Design review of an antibody Fv against a bacterial Xre/MbcA/ParS-like antitoxin domain

The Fv covered a largely helical surface of its target, a bacterial antitoxin Xre/MbcA/ParS-like toxin-binding domain-containing protein. This surface included a strongly acidic stretch, a neighboring pair of arginines and the end of the chain.

Target sequence: MPLEDEYPGDADWQSTVELYKEDYLDEDAHTLAQALGGDLDLAVVLRGRRGLKEGLWWIERKVPALDNVRPVDCLEDPRLIRRLRTALMSMP

Starting Fv: VH: QVQLVQSGAEVKKPGASVKVSCKASGYTFTDDIMHWVRQAPGQGLEWMGRISPRSGRTKYAPRLQDRVTMTRDTSTSTVYMELSSLRSEDTAVYYCARAINPPPVLSYWGQGTTVTVSS VL: DVVMTQSPLSLPVTLGQPASISCKSSQSYSKFLQFRNLNWFQQRPGQSPRRLIYEGSHRDSGVPDRFSGSGSGTDFTLKISRVEAEDVGVYYCMQRVGSTYTFGQGTRLEIK

A model of the two together, with the target as the first chain:
């Protein structure tokens, strides 16, 4: 099953975003947002799960869970955005 | 290797203050939230509060917020916890701990600092 | 105030047998997030605590697969499928509810 088909929905995504914002809406999250096309919600979740240095590296990698798409290449495609959100919510 | 190394044991009189340090190494200090947890003799764990090393922002347990102050020094990768107006009930082992809650990074605890408050 | 209640508080177990520890939250706040904010910690005698399970069911690095976490609503469980001598210690659940972080009172696991 493609990972984006396992997307739990926008409400669950927003709940995840709110969980991370309390601790991680900081200057590093804003730096990640610039690298993620201005998407601060993606950035704050990534900031919390990997930190700035690892996050900046990871978004340039072909990620197996994304079907070897780079996170930075997901940003213009709604299906790929759902895939990226699902990965961020479910990966360890 | 990730290490959290705390300052040594302290003996204090009631009414004094104590400041415990926790030096972090082996990871990017500003990436993760640092928590403080204490454990009175024979008792369970009590969360005291946490600090973001990146921003310096803090949240404290309501029971302690009038007496606790947490700070950090990014140049030495060190967090500090200061507890004022000490009472005998504050006798405990004090731990710093990295990332107790999301994100899912490895949880690392300092070795603990024994603070004894006695008259 | 949220209270995390563990049972049993003392758990003598025969080597090789399963063990189960219950943790209950006094307050429901989010169906989606409540389980994902639940963590388990192990404190071996004379040692600092270590995180064992995070986000309800994920084992931390180096934690054996005989440990598992589960839960529903405000009721959570840590299971050890086959207790080994190295499992002796005190186990704590912990949940974040709003801006408050709360530990259960602990469950002391001993080999009988």
């Amino acid at each position: 099953m493609p990972l984006e088909d396992e997307y739990p929905g926008d409400a669950d995504w927003q709940s995840t975003v709110e969980l991370y914002k309390e601790d991680y809406l900081d200057e590093d999250a804003h730096t990640l947002a610039q690298a993620l096309g201005g998407d601060l919600d993606l950035a704050v979740v990534l900031r919390g799960r990997r930190g700035l240095k690892e996050g900046l590296w990871w978004i340039e990698r072909k990620v197996p869970a994304l079907d070897n798409v780079r996170p930075v290449d997901c940003l213009e495609d709604p299906r790929l955005i759902r895939r990226l959100r699902t990965a961020l919510m479910s990966m360890p | 290797q990730v290490q959290l190394v705390q300052s040594g044991a302290e003996v204090k009189k009631p009414g004094a203050s104590v400041k415990v340090s926790c030096k972090a190494s082996g990871y990017t200090f500003t990436d993760d939230i640092m928590h403080w947890v204490r454990q009175a003799p024979g008792q369970g764990l009590e969360w005291m509060g946490r600090i973001s090393p990146r921003s310096g922002r803090t949240k404290y347990a309501p029971r302690l917020q009038d007496r606790v102050t947490m700070t950090r020094d990014t140049s030495t990768s060190t967090v500090y916890m200061e507890l004022s107006s000490l009472r005998s009930e504050d006798t405990a082992v004090y731990y710093c701990a990295r990332a107790i809650n999301p994100p899912p990074v490895l949880s690392y605890w300092g070795q603990g600092t024994t603070v004894t408050v006695s008259s | 105030d949220v209270v995390m209640t563990q049972s049993p508080l003392s758990l003598p177990v025969t080597l090789g047998q399963p063990a189960s520890i219950s943790c209950k939250s006094s307050q429901s706040y989010s169906k989606f997030l409540q389980f994902r904010n639940l963590n388990w910690f192990q404190q071996r005698p004379g040692q600092s605590p270590r995180r064992l399970i995070y986000e309800g069911s994920h084992r931390d690095s180096g934690v054996p697969d005989r440990f598992s976490g589960s839960g529903s609503g405000t009721d959570f469980t840590l299971k050890i499928s086959r207790v080994e001598a190295e499992d002796v210690g005190v186990y704590y659940c912990m949940q974040r509810v709003g801006s408050t972080y709360t530990f259960g009172q602990g469950t002391r696991l001993e080999i009988k």

Residues are numbered sequentially along each chain, not by an antibody scheme. All structures and binding outcomes here were computed rather than measured.

At the start, heavy-chain R50, R54 and K59 and light-chain R96 formed salt bridges with the target's acidic stretch at E22, D23 and D28, while light-chain E55 paired with target R49. Each mutant was made from the running best and compared with it.

Mutant 1. Light-chain L33M lowered predicted affinity. The leucine had rested against target S15, and the mutant could not be placed reliably. A longer, more flexible methionine may have fitted this helix surface less well than the branched leucine.

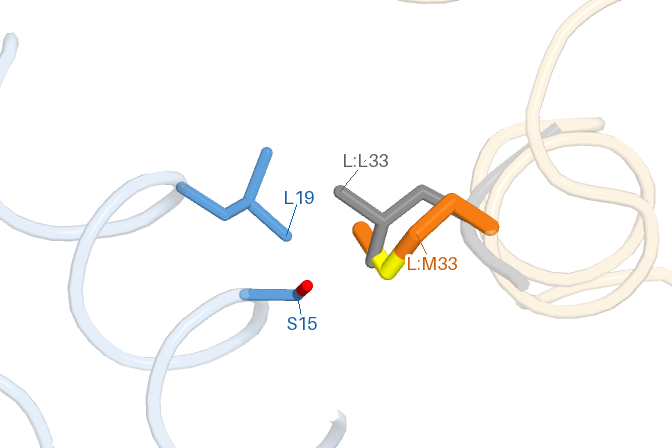
Light-chain L33M overlaid on the earlier pose, with the old side chain gray, the new one orange and target S15 and L19 blue. These views use one predicted model apiece and draw its polar contacts as dashes; the discussion ignores those that don't recur across predictions.

Mutant 2. With heavy-chain T30Y and light-chain F32R, the modelled interaction got weaker. The threonine had made a backbone hydrogen bond to target R47, and the phenylalanine had grazed target D12. No dependable pose emerged to show whether added bulk or added charge was responsible.

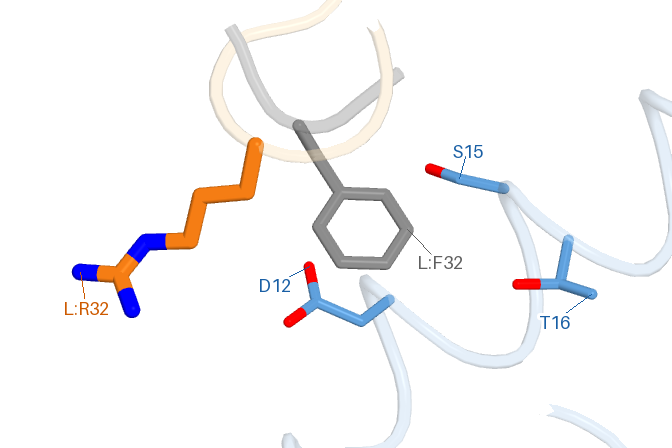
Light-chain F32R overlaid on the earlier pose, near target D12, S15 and T16.

Mutant 3. Heavy-chain T30D with light-chain R96L gave much lower predicted affinity, and the pose became uncertain. The arginine had lain against target L19 and formed salt bridges with target E22 and D23, which leucine cannot make. That loss was a plausible cause, though the aspartate also added negative charge against an acidic target.

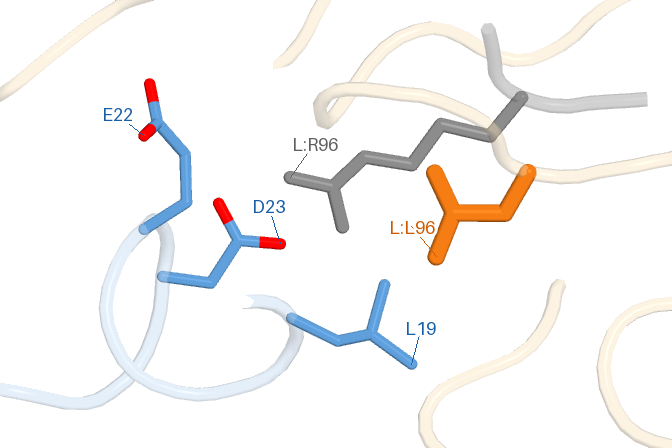
Light-chain R96L with target L19, E22 and D23.

Mutant 4. Heavy-chain P103T raised predicted affinity and became the running best. Proline had packed against target G48 and R49, whereas threonine only brushed R49. Elsewhere, heavy-chain R54 gained a salt bridge to target E27 and light-chain Y54 met target P92, while heavy-chain K59 lost its bridge to target E22. Removing the rigid proline may have let CDR-H3, and the Fv with it, settle differently.

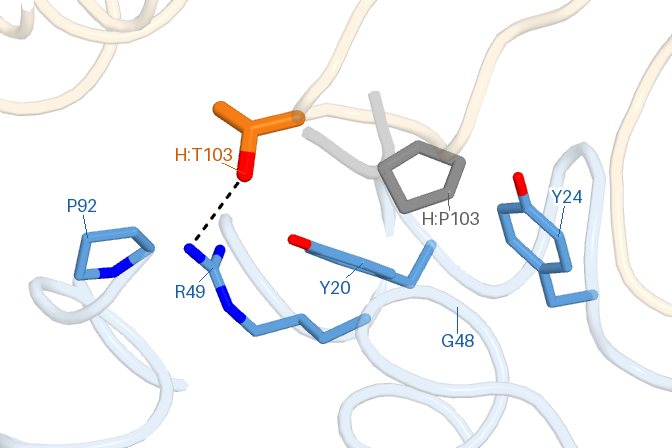
Heavy-chain P103T with target Y20, Y24, G48, R49 and P92.

Mutant 5. Heavy-chain P102D made the modelled interaction far weaker. This proline had lightly touched target Y20 and R49, and the mutant had no well-defined pose. Although aspartate can pair with arginine, a changed loop shape or a partly buried charge may have outweighed any attraction.

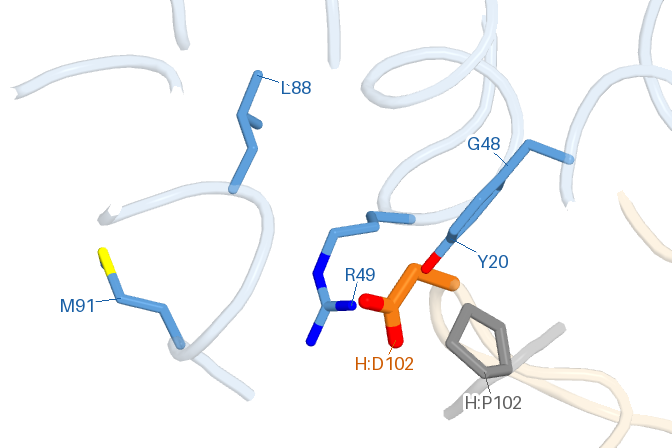
Heavy-chain P102D overlaid on the earlier pose, near target Y20, G48 and R49.

Mutant 6. Predicted affinity was much lower with heavy-chain I100Q and light-chain H58Y. Neither isoleucine nor glutamine held a steady target contact, and tyrosine skimmed target S90 as histidine had. The contacts to target E27 and P92 gained in mutant 4 disappeared, suggesting an indirect effect that could not be assigned to either mutation.

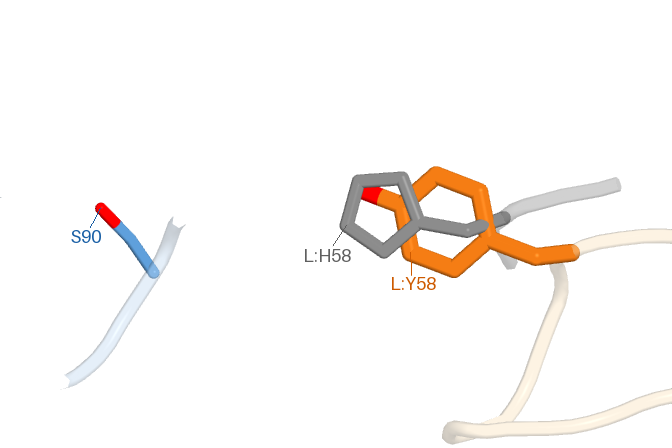
Light-chain H58Y beside target S90.

Mutant 7. Together, heavy-chain I33P and R50I greatly weakened the modelled interaction. The isoleucine had sat against target D23 and Y24, and the arginine had formed a salt bridge with that same aspartate. Losing the charge pair was a likely cost, but the two mutations were not separated and the new pose was unreliable.

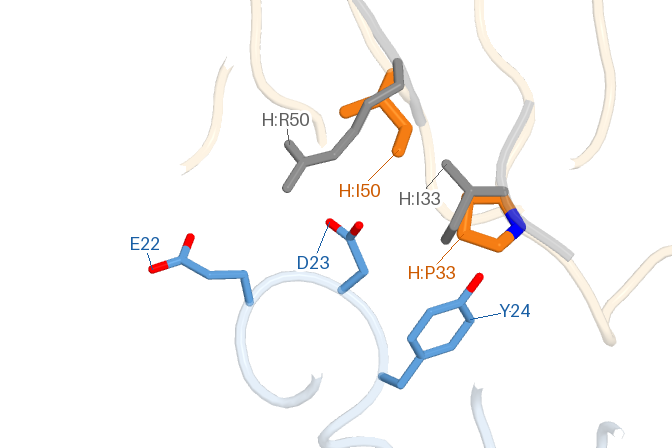
Heavy-chain I33P and R50I overlaid on the earlier pose, near target E22, D23 and Y24.

Mutant 8. Heavy-chain T103I lowered predicted affinity. Isoleucine kept the threonine's faint contact with target R49 and added another with target Y24, so the contacts offered little explanation. Since threonine outdid both proline and isoleucine, a small polar side chain may have suited this position.

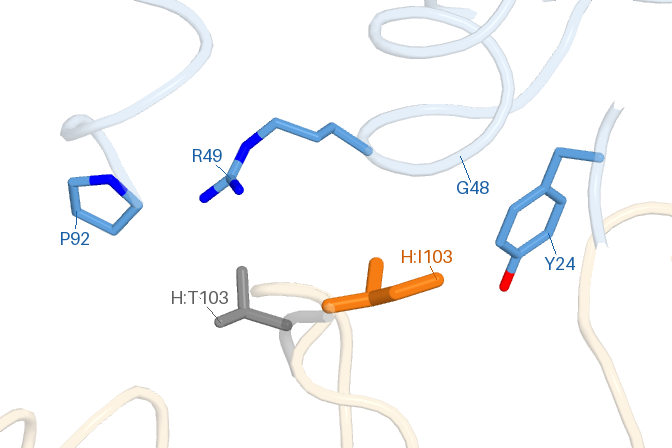
Heavy-chain T103I with target Y24, G48, R49 and P92.

Mutant 9. After heavy-chain T30V, the modelled interaction was far weaker. The backbone hydrogen bond to target R47 was lost, as were the links from heavy-chain R54 to target E27 and from heavy-chain R57 to the backbone of target L25. Valine resembles threonine in shape, so the missing hydroxyl may have helped position the loop.

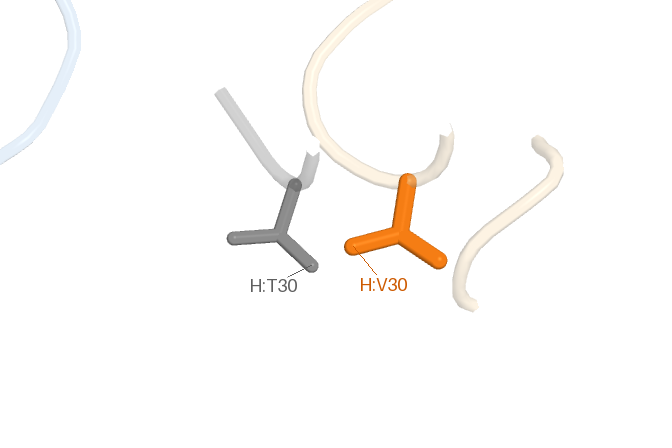
Heavy-chain T30V, with no target residue close enough to be drawn.

Mutant 10. Heavy-chain I33N and I100N sharply lowered predicted affinity. At the first position, packing against target D23 and Y24 dwindled to a light touch on D23, and the second still had no steady target contact. Heavy-chain T103 gained contact with target Y20, but replacing two hydrophobic side chains with polar ones probably cost more.

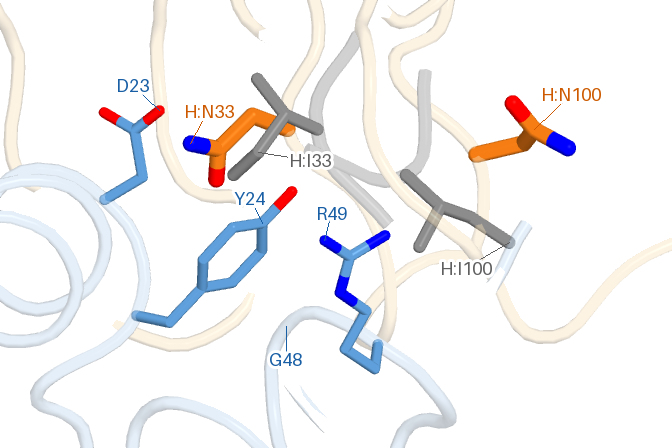
Heavy-chain I33N and I100N with target D23, Y24, G48 and R49.

Mutant 11. Heavy-chain I33H left the modelled interaction much weaker, with no trustworthy placement of the Fv. The broader, more polar histidine ring may not have fitted where isoleucine had met target D23 and Y24.

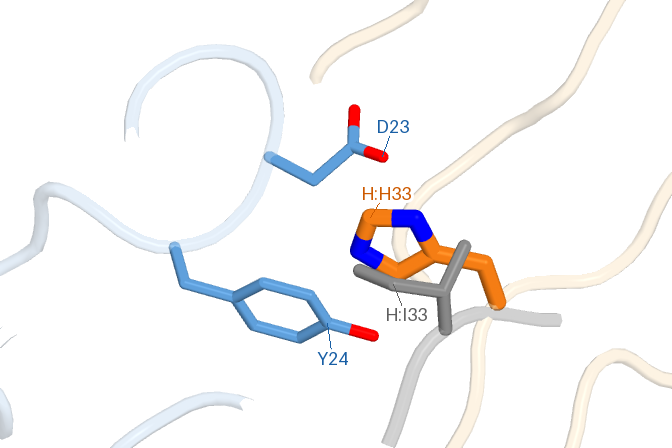
Heavy-chain I33H with target D23 and Y24.

Mutant 12. Combining heavy-chain T30V with light-chain R36G gave far lower predicted affinity. The threonine had bonded to target R47 and the arginine had leaned on target S90, but the mutant's contacts were unresolved. Because T30V had been very costly alone, this said little about R36G.

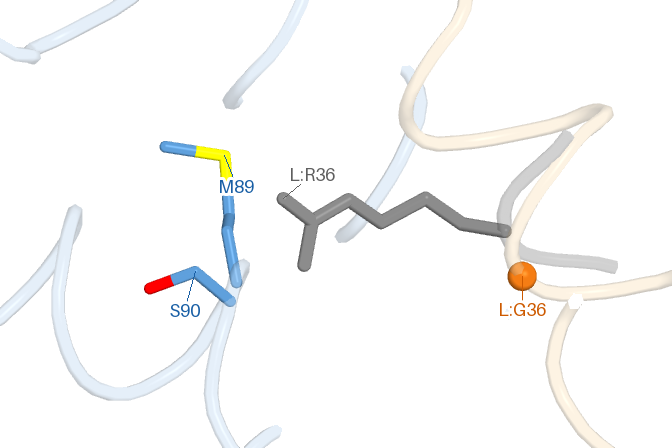
Light-chain R36G with target M89 and S90.

Mutant 13. Heavy-chain R54H weakened the modelled interaction greatly. Arginine had lain across target D26, E27 and D28, forming salt bridges with the last two, while histidine kept only the contact with D26. Shorter and mostly uncharged, it was probably a poor partner for this acidic cluster.

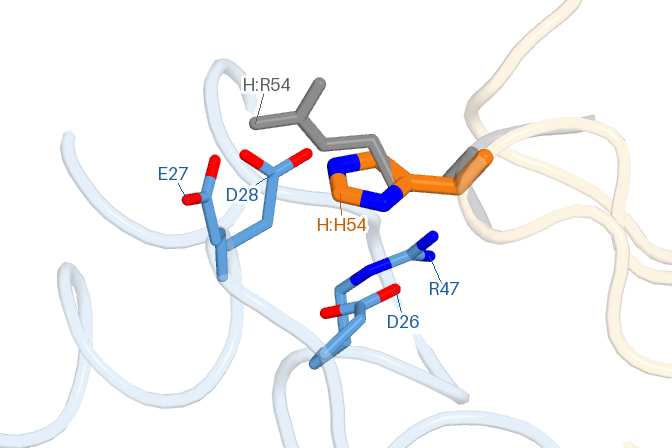
Heavy-chain R54H with target D26, E27, D28 and R47.

Mutant 14. With heavy-chain I100V, predicted affinity fell steeply and the pose became doubtful. The isoleucine had made no lasting target contact, so the interface did not explain the cost of removing one carbon. It may have supported CDR-H3 from within the Fv.

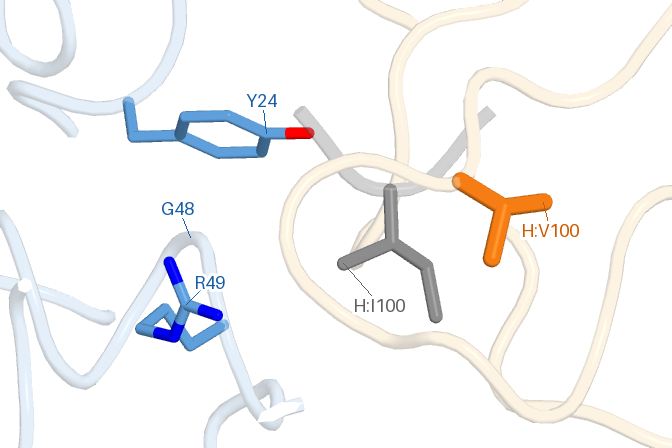
Heavy-chain I100V overlaid on the earlier pose, near target Y24, G48 and R49.

Mutant 15. Heavy-chain S52I made the modelled interaction far stronger and joined P103T in the running best. Serine had scarcely reached target D23, whereas isoleucine packed against it, probably filling spare space. Heavy-chain R54 traded its salt bridge with target E27 for one with D26, lost its packing against D28 and came close to the like-charged R47. Light-chain S99 gained a hydrogen bond to target E22, and heavy-chain T30 lost its bond to target R47.

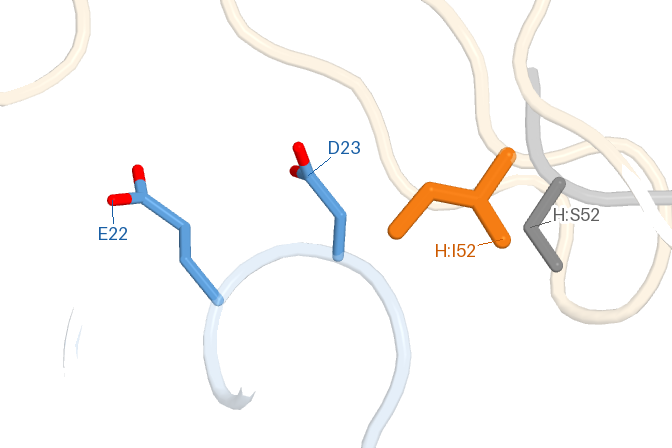
Heavy-chain S52I with target E22 and D23.

Mutant 16. Heavy-chain R54E and light-chain R96V drove predicted affinity much lower and left no credible pose. The heavy-chain arginine had paired with target D26 and D28, and the light-chain one with target D23. Glutamate would be expected to repel those acids and valine cannot form a salt bridge, so either could have contributed.

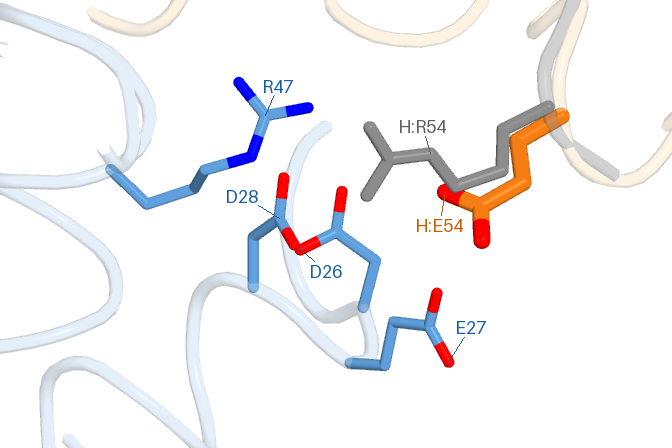
Heavy-chain R54E overlaid on the earlier pose, near target D26, E27, D28 and R47.

Mutant 17. With light-chain F32K and R96L, the modelled interaction got far weaker. In the running best, the phenylalanine nestled against target P8, D12 and M89, and the arginine engaged target L19 and D23. The mutant could not be positioned with confidence, but it probably lost both aromatic packing and a salt bridge.

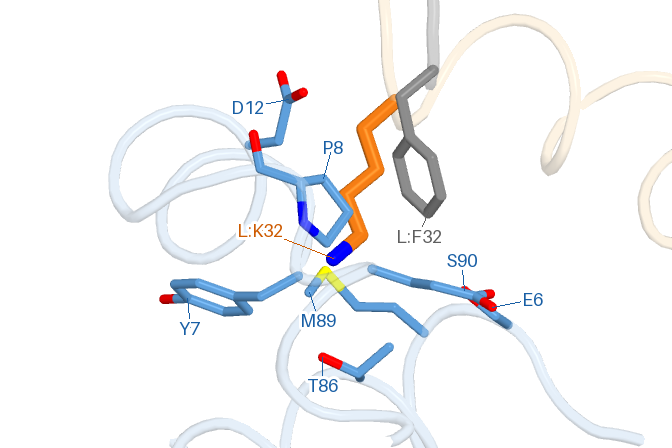
Light-chain F32K overlaid on the earlier pose, near target P8, D12 and M89.

Mutant 18. Heavy-chain I33P with light-chain Q34A gave higher predicted affinity, and both were kept. Proline packed against target D23 and Y24 as isoleucine had, and neither glutamine nor alanine steadily touched the target, so the contacts did not reveal which mutation helped. The result cast suspicion on heavy-chain R50I in mutant 7, although that mutant also lacked heavy-chain S52I and light-chain Q34A.

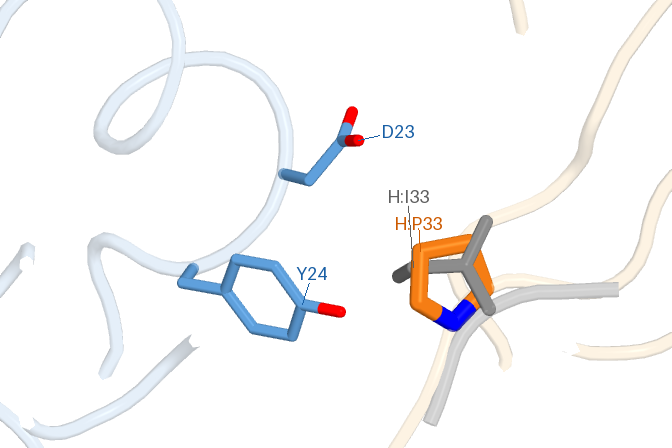
Heavy-chain I33P with target D23 and Y24.

Mutant 18 was the best design overall, carrying heavy-chain I33P, S52I and P103T and light-chain Q34A. Its predicted affinity was far higher than that of the starting Fv, and its interface was modelled with confidence.

Final Fv: VH: QVQLVQSGAEVKKPGASVKVSCKASGYTFTDDPMHWVRQAPGQGLEWMGRIIPRSGRTKYAPRLQDRVTMTRDTSTSTVYMELSSLRSEDTAVYYCARAINPTPVLSYWGQGTTVTVSS VL: DVVMTQSPLSLPVTLGQPASISCKSSQSYSKFLAFRNLNWFQQRPGQSPRRLIYEGSHRDSGVPDRFSGSGSGTDFTLKISRVEAEDVGVYYCMQRVGSTYTFGQGTRLEIK

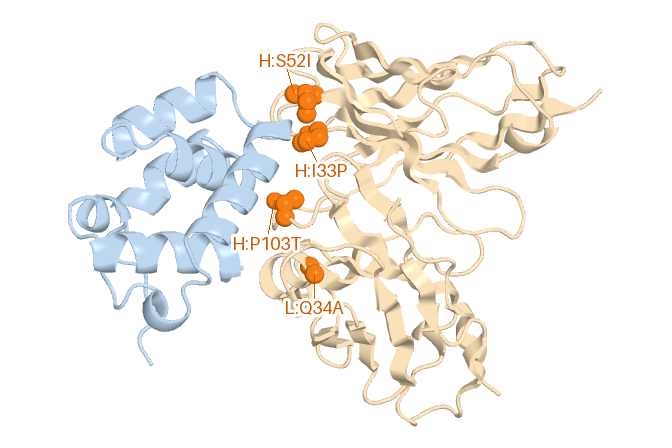
The final complex, with the target pale blue, the Fv pale orange and the side chains that differ from the start as orange spheres.

Against this target, the predictions favored long, positive side chains facing the acidic stretch: heavy-chain R50 and light-chain R96 at target D23, and heavy-chain R54 at target D26 and D28. Every mutant lacking one of these arginines had much lower predicted affinity, though only R54 was replaced alone. They also favored compact nonpolar packing, with heavy-chain I52 against target D23 and proline or isoleucine at heavy-chain position 33 against target D23 and Y24. Light-chain F32 and L33 supplied further packing around target P8, D12, S15 and M89, and light-chain E55 answered the charge of target R49.

In the heavy chain, the predictions preferred threonine at position 103 and supported keeping T30, I100 and P102, despite their sparse target contacts. They argued against removing or reversing positive charge at the acidic stretch, putting polar side chains at the nonpolar packing sites, and treating a loop residue as free to change because it made little contact with the target.